Interviewer: The site on ribosome hibernation promoting factor from Verrucomicrobiae mixes aromatic and aliphatic side chains with charged and hydrogen-bonding groups. A binder has to cover the greasy parts while giving the polar ones partners.

The target: MQIHISPRNIRLTAAIHGYIATRISNLEEHTHEIIGAHVALGHAESRGMRHRFLVKVHLALPGPDIHAETRDYDLYAAIDAVTEKLSTELRRRKGRSLSRNRRGARKLKKEHGSGR

The starting minibinder, 93 residues long: SEEDEKEIEELAASFGPETAKSMVKEFLAKLGAALKKAGLGSKEKLEKYLGEAQVILHEEFKKEVAKTNYSPEQQKKLRRLFALSIVKALEQQ

This is the structural model for those sequences.
Amino acid sequence: MQIHISPRNIRLTAAIHGYIATRISNLEEHTHEIIGAHVALGHAESRGMRHRFLVKVHLALPGPDIHAETRDYDLYAAIDAVTEKLSTELRRRKGRSLSRNRRGARKLKKEHGSGR
Amino acid sequence: SEEDEKEIEELAASFGPETAKSMVKEFLAKLGAALKKAGLGSKEKLEKYLGEAQVILHEEFKKEVAKTNYSPEQQKKLRRLFALSIVKALEQQ
């Protein structure tokens, strides 16, 4: 999986980079189909967003892509929250895919059995 | 903000208001000392080096929770309380 991190209005330290990369790589425990991840890190300067970090993640997959975002005064908490959102969605997709595969296999078996 | 102060009060209540005040005061003092040691003791430096400050915050928080038997849920609440309290302190300068 390719991981790209784009910081805006925040310097990306090695510690933060490593933390993000580890948390995103751990998502592969749910599936091996993740093509790549783009992580946008920001610090909002608008009055309503003052002191908040914004973490946005885009996961590229063979099916529909997954997007998640979280805002928090605490950058590490924001990273944890966004990766948990992604974990939850990956688990939900795996459950739906397995159900469709079982129905598909049964349909193909039925069609061969009828032959004519 | 007014919503932040309400959340601080709610989080403080789950630890006991006087206990929470003591924990916040002690943590802010330790964080401030660690930031000063790293050359980030001023508001100007903190705003310029937000990422570095966040790393120091993370490490100081890990030290504090290592002294406790708090559950993961309690640790999340405590970390949130500290983060909100830091922002409140910065806004009062």

How do they meet?

Designer: Every structure and outcome here is a prediction, with no binding measurement behind it. On binder helix 4, Leu50 lies against target His43 and Phe53, Gln54 against target Phe53 and Leu75, Val55 against target Ala15 and Ile16, and His58 against target Tyr76. On helix 5, Arg79 and Arg80 pair with target Asp74 and Asp72 respectively, and Val87 meets target Tyr73. Each mutant is built from and compared with the current lead, initially this design.

Interviewer: What does Leu46Pro with Gln54Glu do?

Designer: The pair is predicted to be neutral, so the starting design stays. Position 46, in helix 3, has no lasting target contact either way. Glu54 keeps glutamine's packing and its hydrogen bond to the target's Leu75 backbone. It gains a salt bridge to target Arg52 but sits near target Asp74, so attraction and repulsion may cancel.

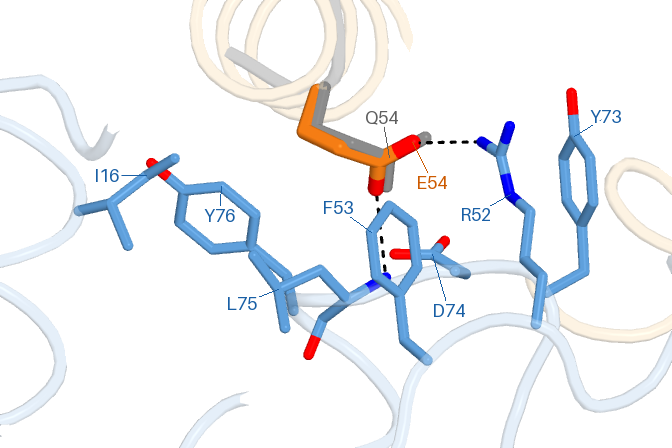
Gln54Glu near target Arg52, Phe53, Asp74 and Leu75, with the old side chain gray, the new one orange and target residues blue. Dashes in these pictures mark polar contacts in a single prediction; some don't hold up in repeat predictions, and the text doesn't count them.

Interviewer: And Ala83Val, in helix 5?

Designer: Computed binding goes up, and this becomes the current lead. Alanine only grazes target Tyr73 and Asp74, whereas valine rests against both. Its two extra methyl groups probably fill spare room beside that loop.

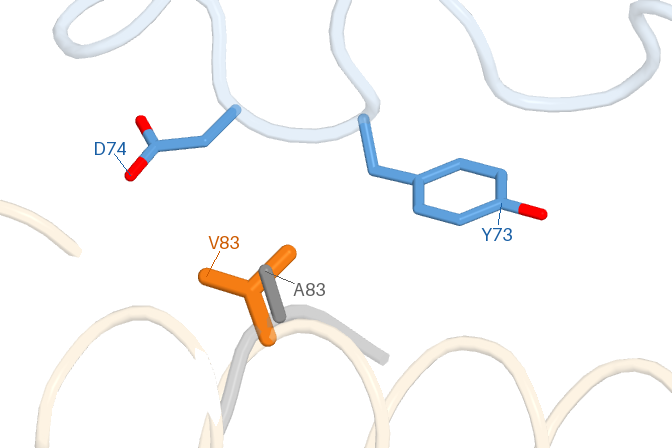
Ala83Val beside target Tyr73 and Asp74.

Interviewer: How does Glu52Pro fare?

Designer: It is inferior by the score and is dropped. In the current lead, Glu52 forms a salt bridge with target Arg11 and touches target Thr13. Proline touches both but carries no charge. It also lacks a backbone amide hydrogen, which may unsettle helix 4.

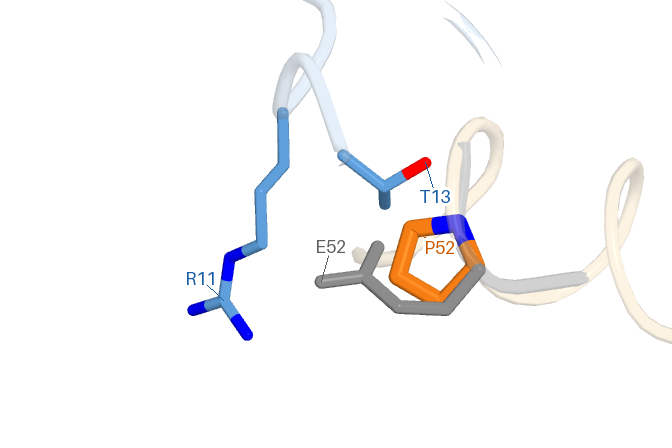
Glu52Pro with target Arg11 and Thr13.

Interviewer: What about Glu91Asp?

Designer: Computed binding is about level, so Glu91 stays. The helix 5 glutamate just brushes target His51, while the shorter aspartate hydrogen-bonds to it and pairs with target Arg50. The contacts don't explain why this brings no gain.

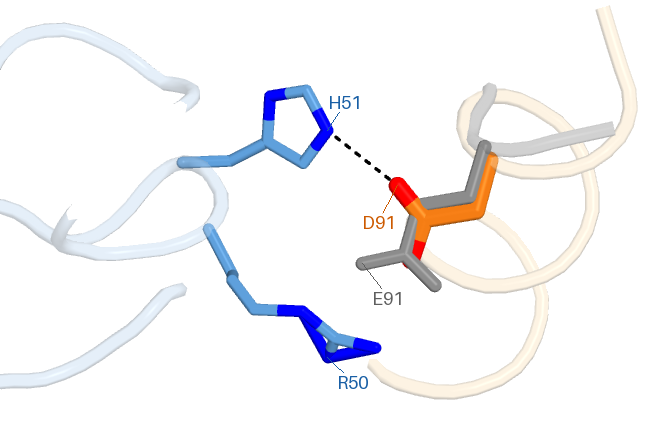
Glu91Asp with target Arg50 and His51.

Interviewer: Suppose Asp4Phe comes with Gln54Tyr.

Designer: That is predicted to weaken binding greatly. In helix 1, Phe4 still contacts target Tyr73 but loses aspartate's hydrogen bond to it. Tyr54 stays against target Phe53, but leaves Leu75 for the target's Asp74 and Tyr73 backbone. Either change could be responsible, and neither is kept.

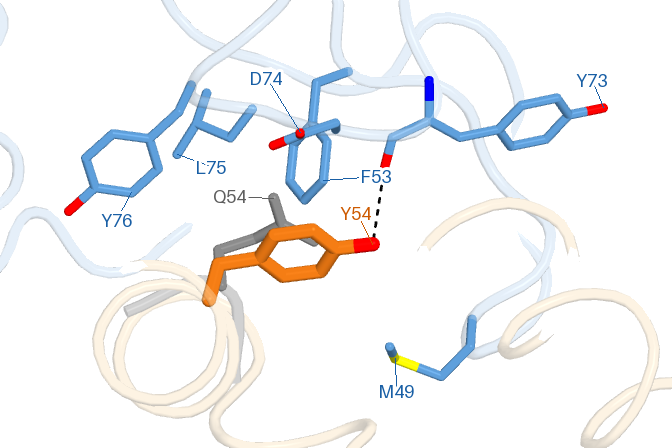
Gln54Tyr among target Phe53, Tyr73, Asp74 and Leu75.

Interviewer: What happens with Arg80Glu and Leu90Met?

Designer: Computed binding drops steeply, and the complex cannot be modelled reliably. In the current lead, Arg80 pairs with target Asp72 and Leu90, also in helix 5, leans on target His51. An acid facing that aspartate would plausibly be repelled, though methionine's share is unknown.

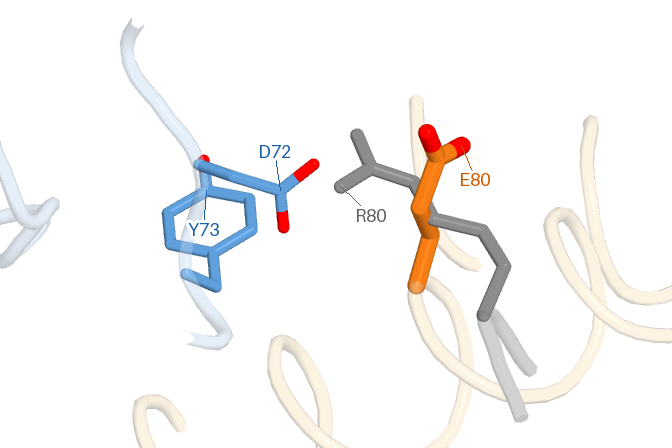
Arg80Glu near target Asp72 and Tyr73.

Interviewer: And Asp4Glu with Gln54Met?

Designer: This mutant is far inferior by the score, with no trustworthy placement on the target. Methionine lacks glutamine's hydrogen-bonding amide, and the longer acid at position 4 might miss target Tyr73. Both explanations are inferences from the old contacts.

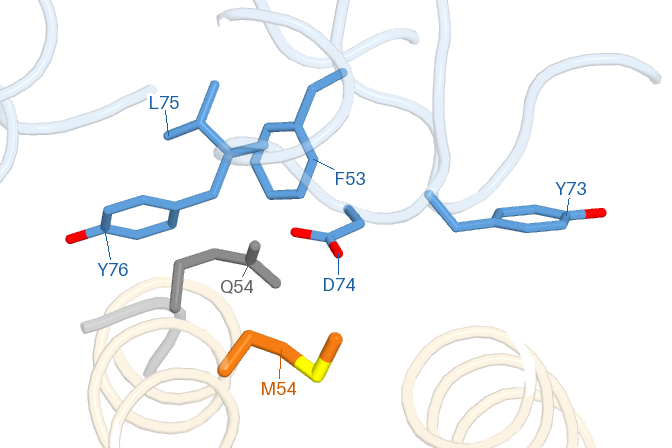
Gln54Met laid onto the earlier design's pose, near target Phe53 and Leu75.

Interviewer: How about His58Arg plus Val87Ser?

Designer: Together they are predicted to be strongly deleterious, and the binding geometry becomes uncertain. His58 had rested on target Tyr76, and Val87 on target His51 and Tyr73. A flexible cation and a small hydroxyl may cover those rings poorly, but their effects cannot be separated.

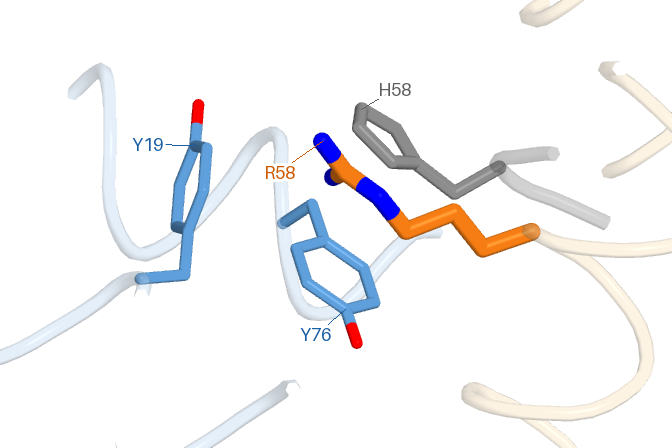
His58Arg beside target Tyr19 and Tyr76.

Interviewer: What if Gln54Tyr is paired with Val83Asn?

Designer: Computed binding falls a long way, leaving no dependable model of the interface. Asparagine puts a polar amide where valine met target Tyr73 and Asp74, and tyrosine may be too bulky for glutamine's place. Both Tyr54 mutants fare badly, but each carries another mutation.

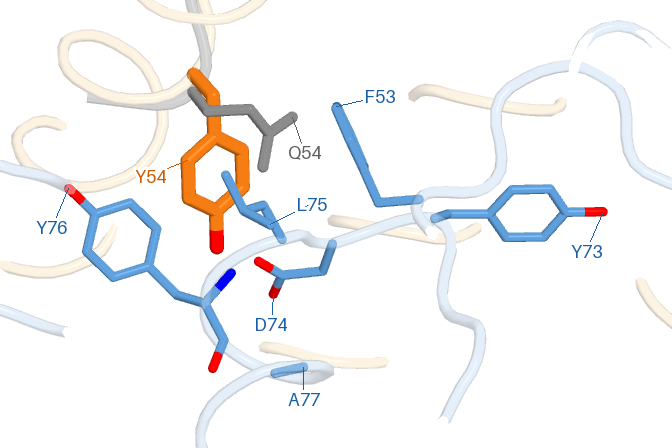
Gln54Tyr superimposed on the earlier design's pose, with target Phe53, Leu75 and Tyr76.

Interviewer: What does Glu52Arg give?

Designer: It is predicted to be neutral and is not adopted. The binder's new arginine has no persistent partner, giving up target Arg11 and Thr13, while binder Val55 picks up contact with that threonine. The salt bridge thus looks dispensable, which suggests that proline's problem here is its backbone.

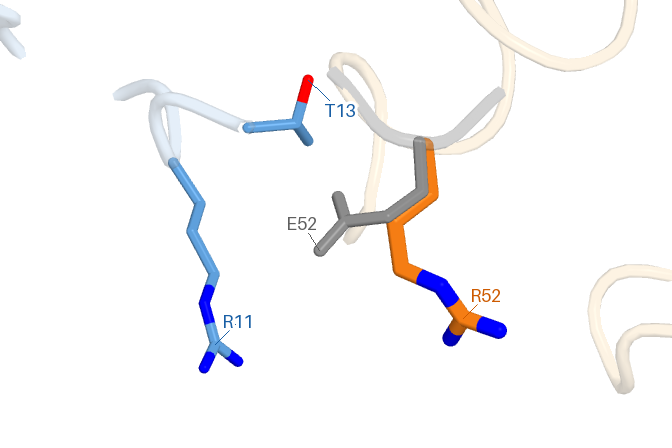
Glu52Arg with target Arg11 and Thr13.

Interviewer: And Arg79Ser?

Designer: That mutation alone is predicted to weaken binding severely. The salt bridge to target Asp74 disappears, the binder shifts, and its Leu50 comes away from target His43 and Phe53. Arginine's reach and charge apparently help hold the wider interface in register.

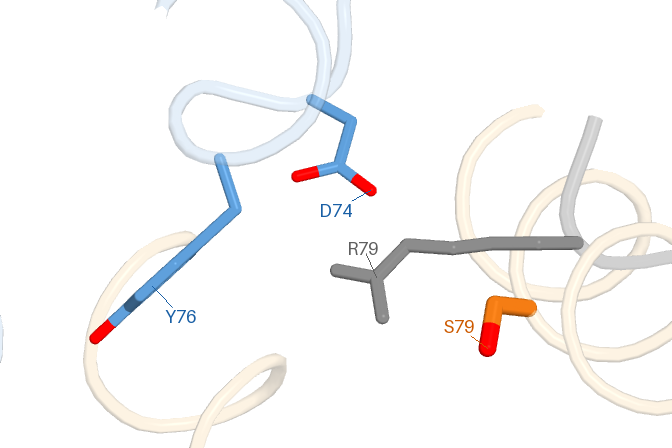
Arg79Ser near target Asp74 and Tyr76.

Interviewer: How does Gln54Glu do alongside Glu91Lys?

Designer: It is much inferior by the score. Glu54 retains its packing and backbone hydrogen bond, but lies near target Asp74, this time with no bridge to target Arg52. Lys91 merely skims target Tyr73. Uncompensated repulsion at 54 could matter, as could a positive charge in the region of target Arg50.

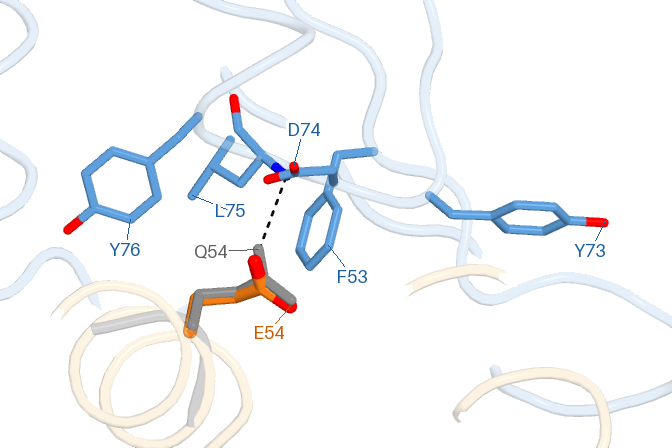
Gln54Glu among target Phe53, Asp74 and Leu75.

Interviewer: What about Arg79Gln with Arg80Ile?

Designer: The combination is predicted to be highly deleterious, and no convincing complex emerges. Neither replacement can form a salt bridge with target Asp74 or Asp72. That fits the serine result at 79, without showing what isoleucine costs by itself.

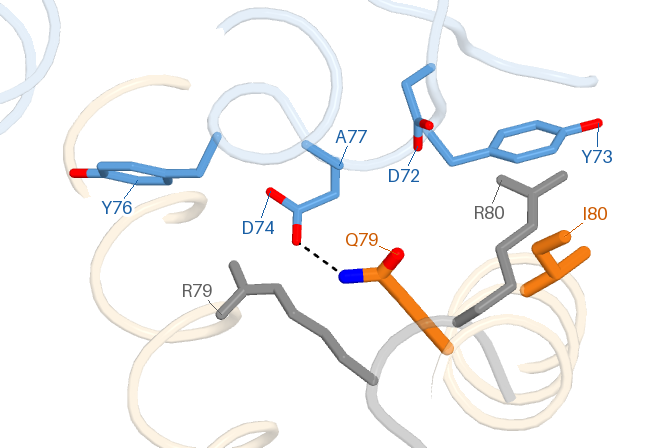
Arg79Gln and Arg80Ile near target Asp72, Tyr73 and Asp74.

Interviewer: And Glu44Lys with Val83Ala?

Designer: Computed binding goes down sharply. Position 44, in helix 3, has no stable target contact before or after. Ala83 keeps target Tyr73 but loses Asp74, and binder Asp4 moves from that tyrosine to target Arg50. Undoing the earlier valine gain probably contributes, though lysine may add to the loss.

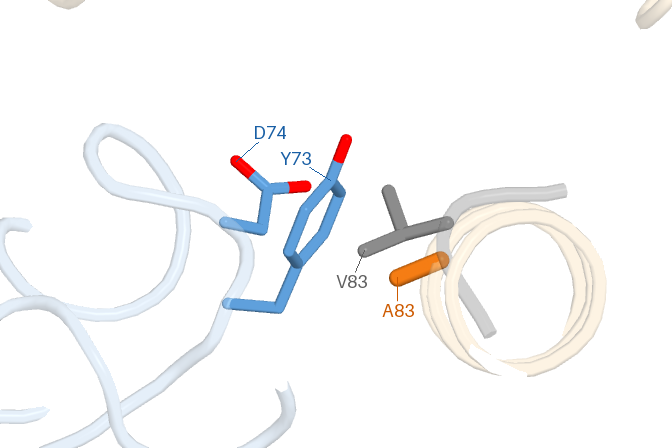
Val83Ala beside target Tyr73 and Asp74.

Interviewer: What comes of Leu50Gln with Val55Asp?

Designer: The pair is predicted to strengthen binding, and both join Val83 in the current lead. Gln50 stays against target Phe53 and now hydrogen-bonds to target His43. Asp55 gives up target Ala15, keeps Ile16, and hydrogen-bonds to target Thr13 and Tyr76. Binder Gln54 also gains a bond to the target's Tyr73 backbone. The new side chains seem to satisfy polar groups that hydrocarbons cannot, though neither can be credited alone.

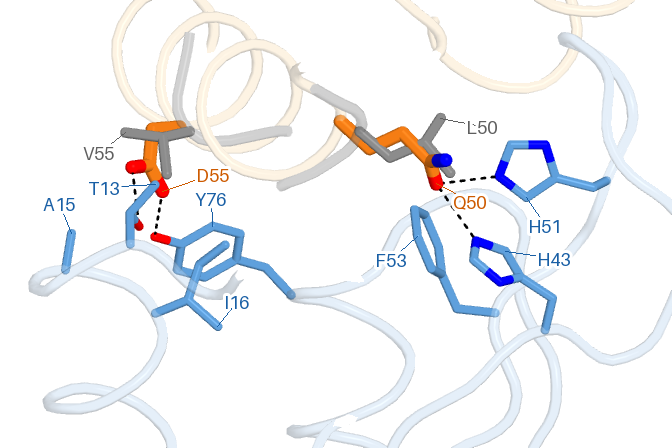
Leu50Gln and Val55Asp with target Thr13, Ile16, His43, Phe53 and Tyr76.

Interviewer: How does Tyr49Leu, in a binder loop, compare?

Designer: It is far inferior by the score, so tyrosine stays. Tyr49 makes only glancing contact with target Arg11, and leucine does likewise with target Arg52, Phe53 and Tyr73. Binder Gln54 loses its bond to the target's Tyr73 backbone, but these small changes don't readily explain so large a drop.

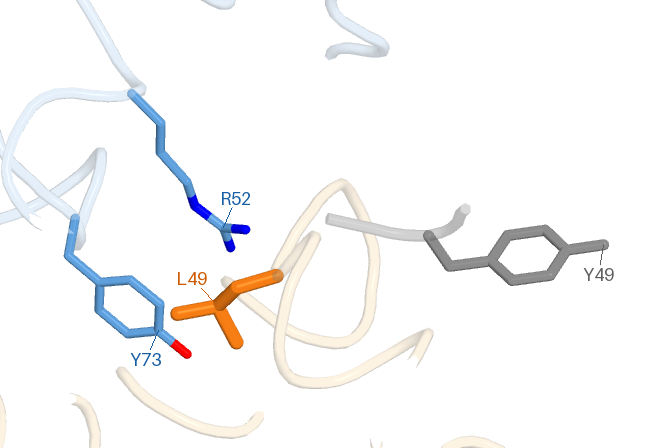
Tyr49Leu near target Arg52 and Tyr73, with the old binder laid onto the new pose.

Interviewer: And Arg80Lys?

Designer: Computed binding is essentially unchanged, and arginine is retained. Lysine preserves the salt bridge to target Asp72, suggesting that positive charge is what counts here. Binder Gln54 again loses its bond to target Tyr73, so that loss alone is unlikely to explain the Tyr49Leu result.

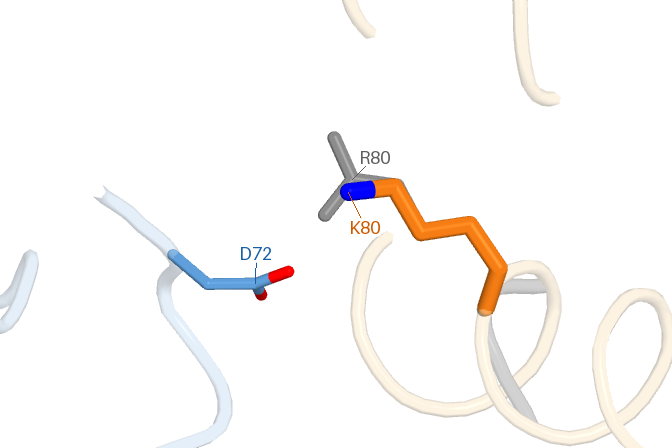
Arg80Lys with target Asp72.

Interviewer: Which design comes out best overall?

Designer: The one carrying Leu50Gln, Val55Asp and Ala83Val, which is far superior to the start by the score and has a confidently predicted interface.

Its sequence: SEEDEKEIEELAASFGPETAKSMVKEFLAKLGAALKKAGLGSKEKLEKYQGEAQDILHEEFKKEVAKTNYSPEQQKKLRRLFVLSIVKALEQQ

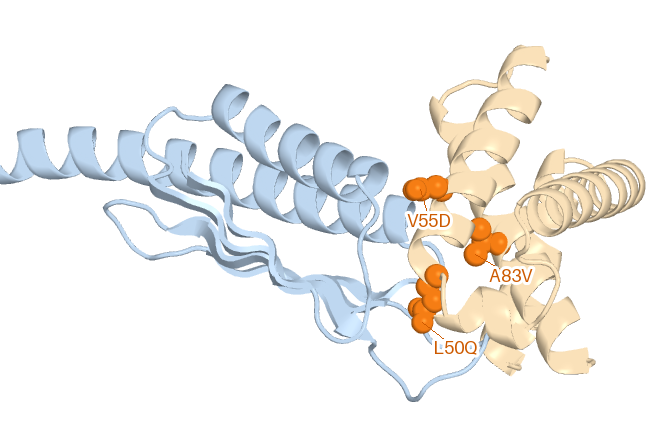
The final complex, with the target pale blue, the binder pale orange and side chains that differ from the start as orange spheres.

Interviewer: So what does this target want from a binder?

Designer: On helix 5, the predictions favor positive charges facing the target's Asp74 and Asp72: arginine at 79, and arginine or lysine at 80. Beside them, Val83, Leu84 and Val87 give nonpolar cover to the target's Tyr73 and Asp74 loop, with valine preferred over alanine at 83.

On helix 4, they favor side chains that both pack and hydrogen-bond: Gln50 and Asp55 together, reaching target His43, Thr13 and Tyr76, and Gln54 against target Phe53 and the Leu75 backbone. They also support keeping binder Tyr49 and, less certainly, Asp4 and His58, which change only in double mutants.

They argue against removing the charge at 79 or putting proline at 52, although that position tolerates arginine. Double mutants also cast doubt on tyrosine or methionine at 54, acidic or uncharged residues at 80, polar ones at 83 or 87, and lysine at 91. An extra salt bridge, as with Asp91, need not improve predicted binding.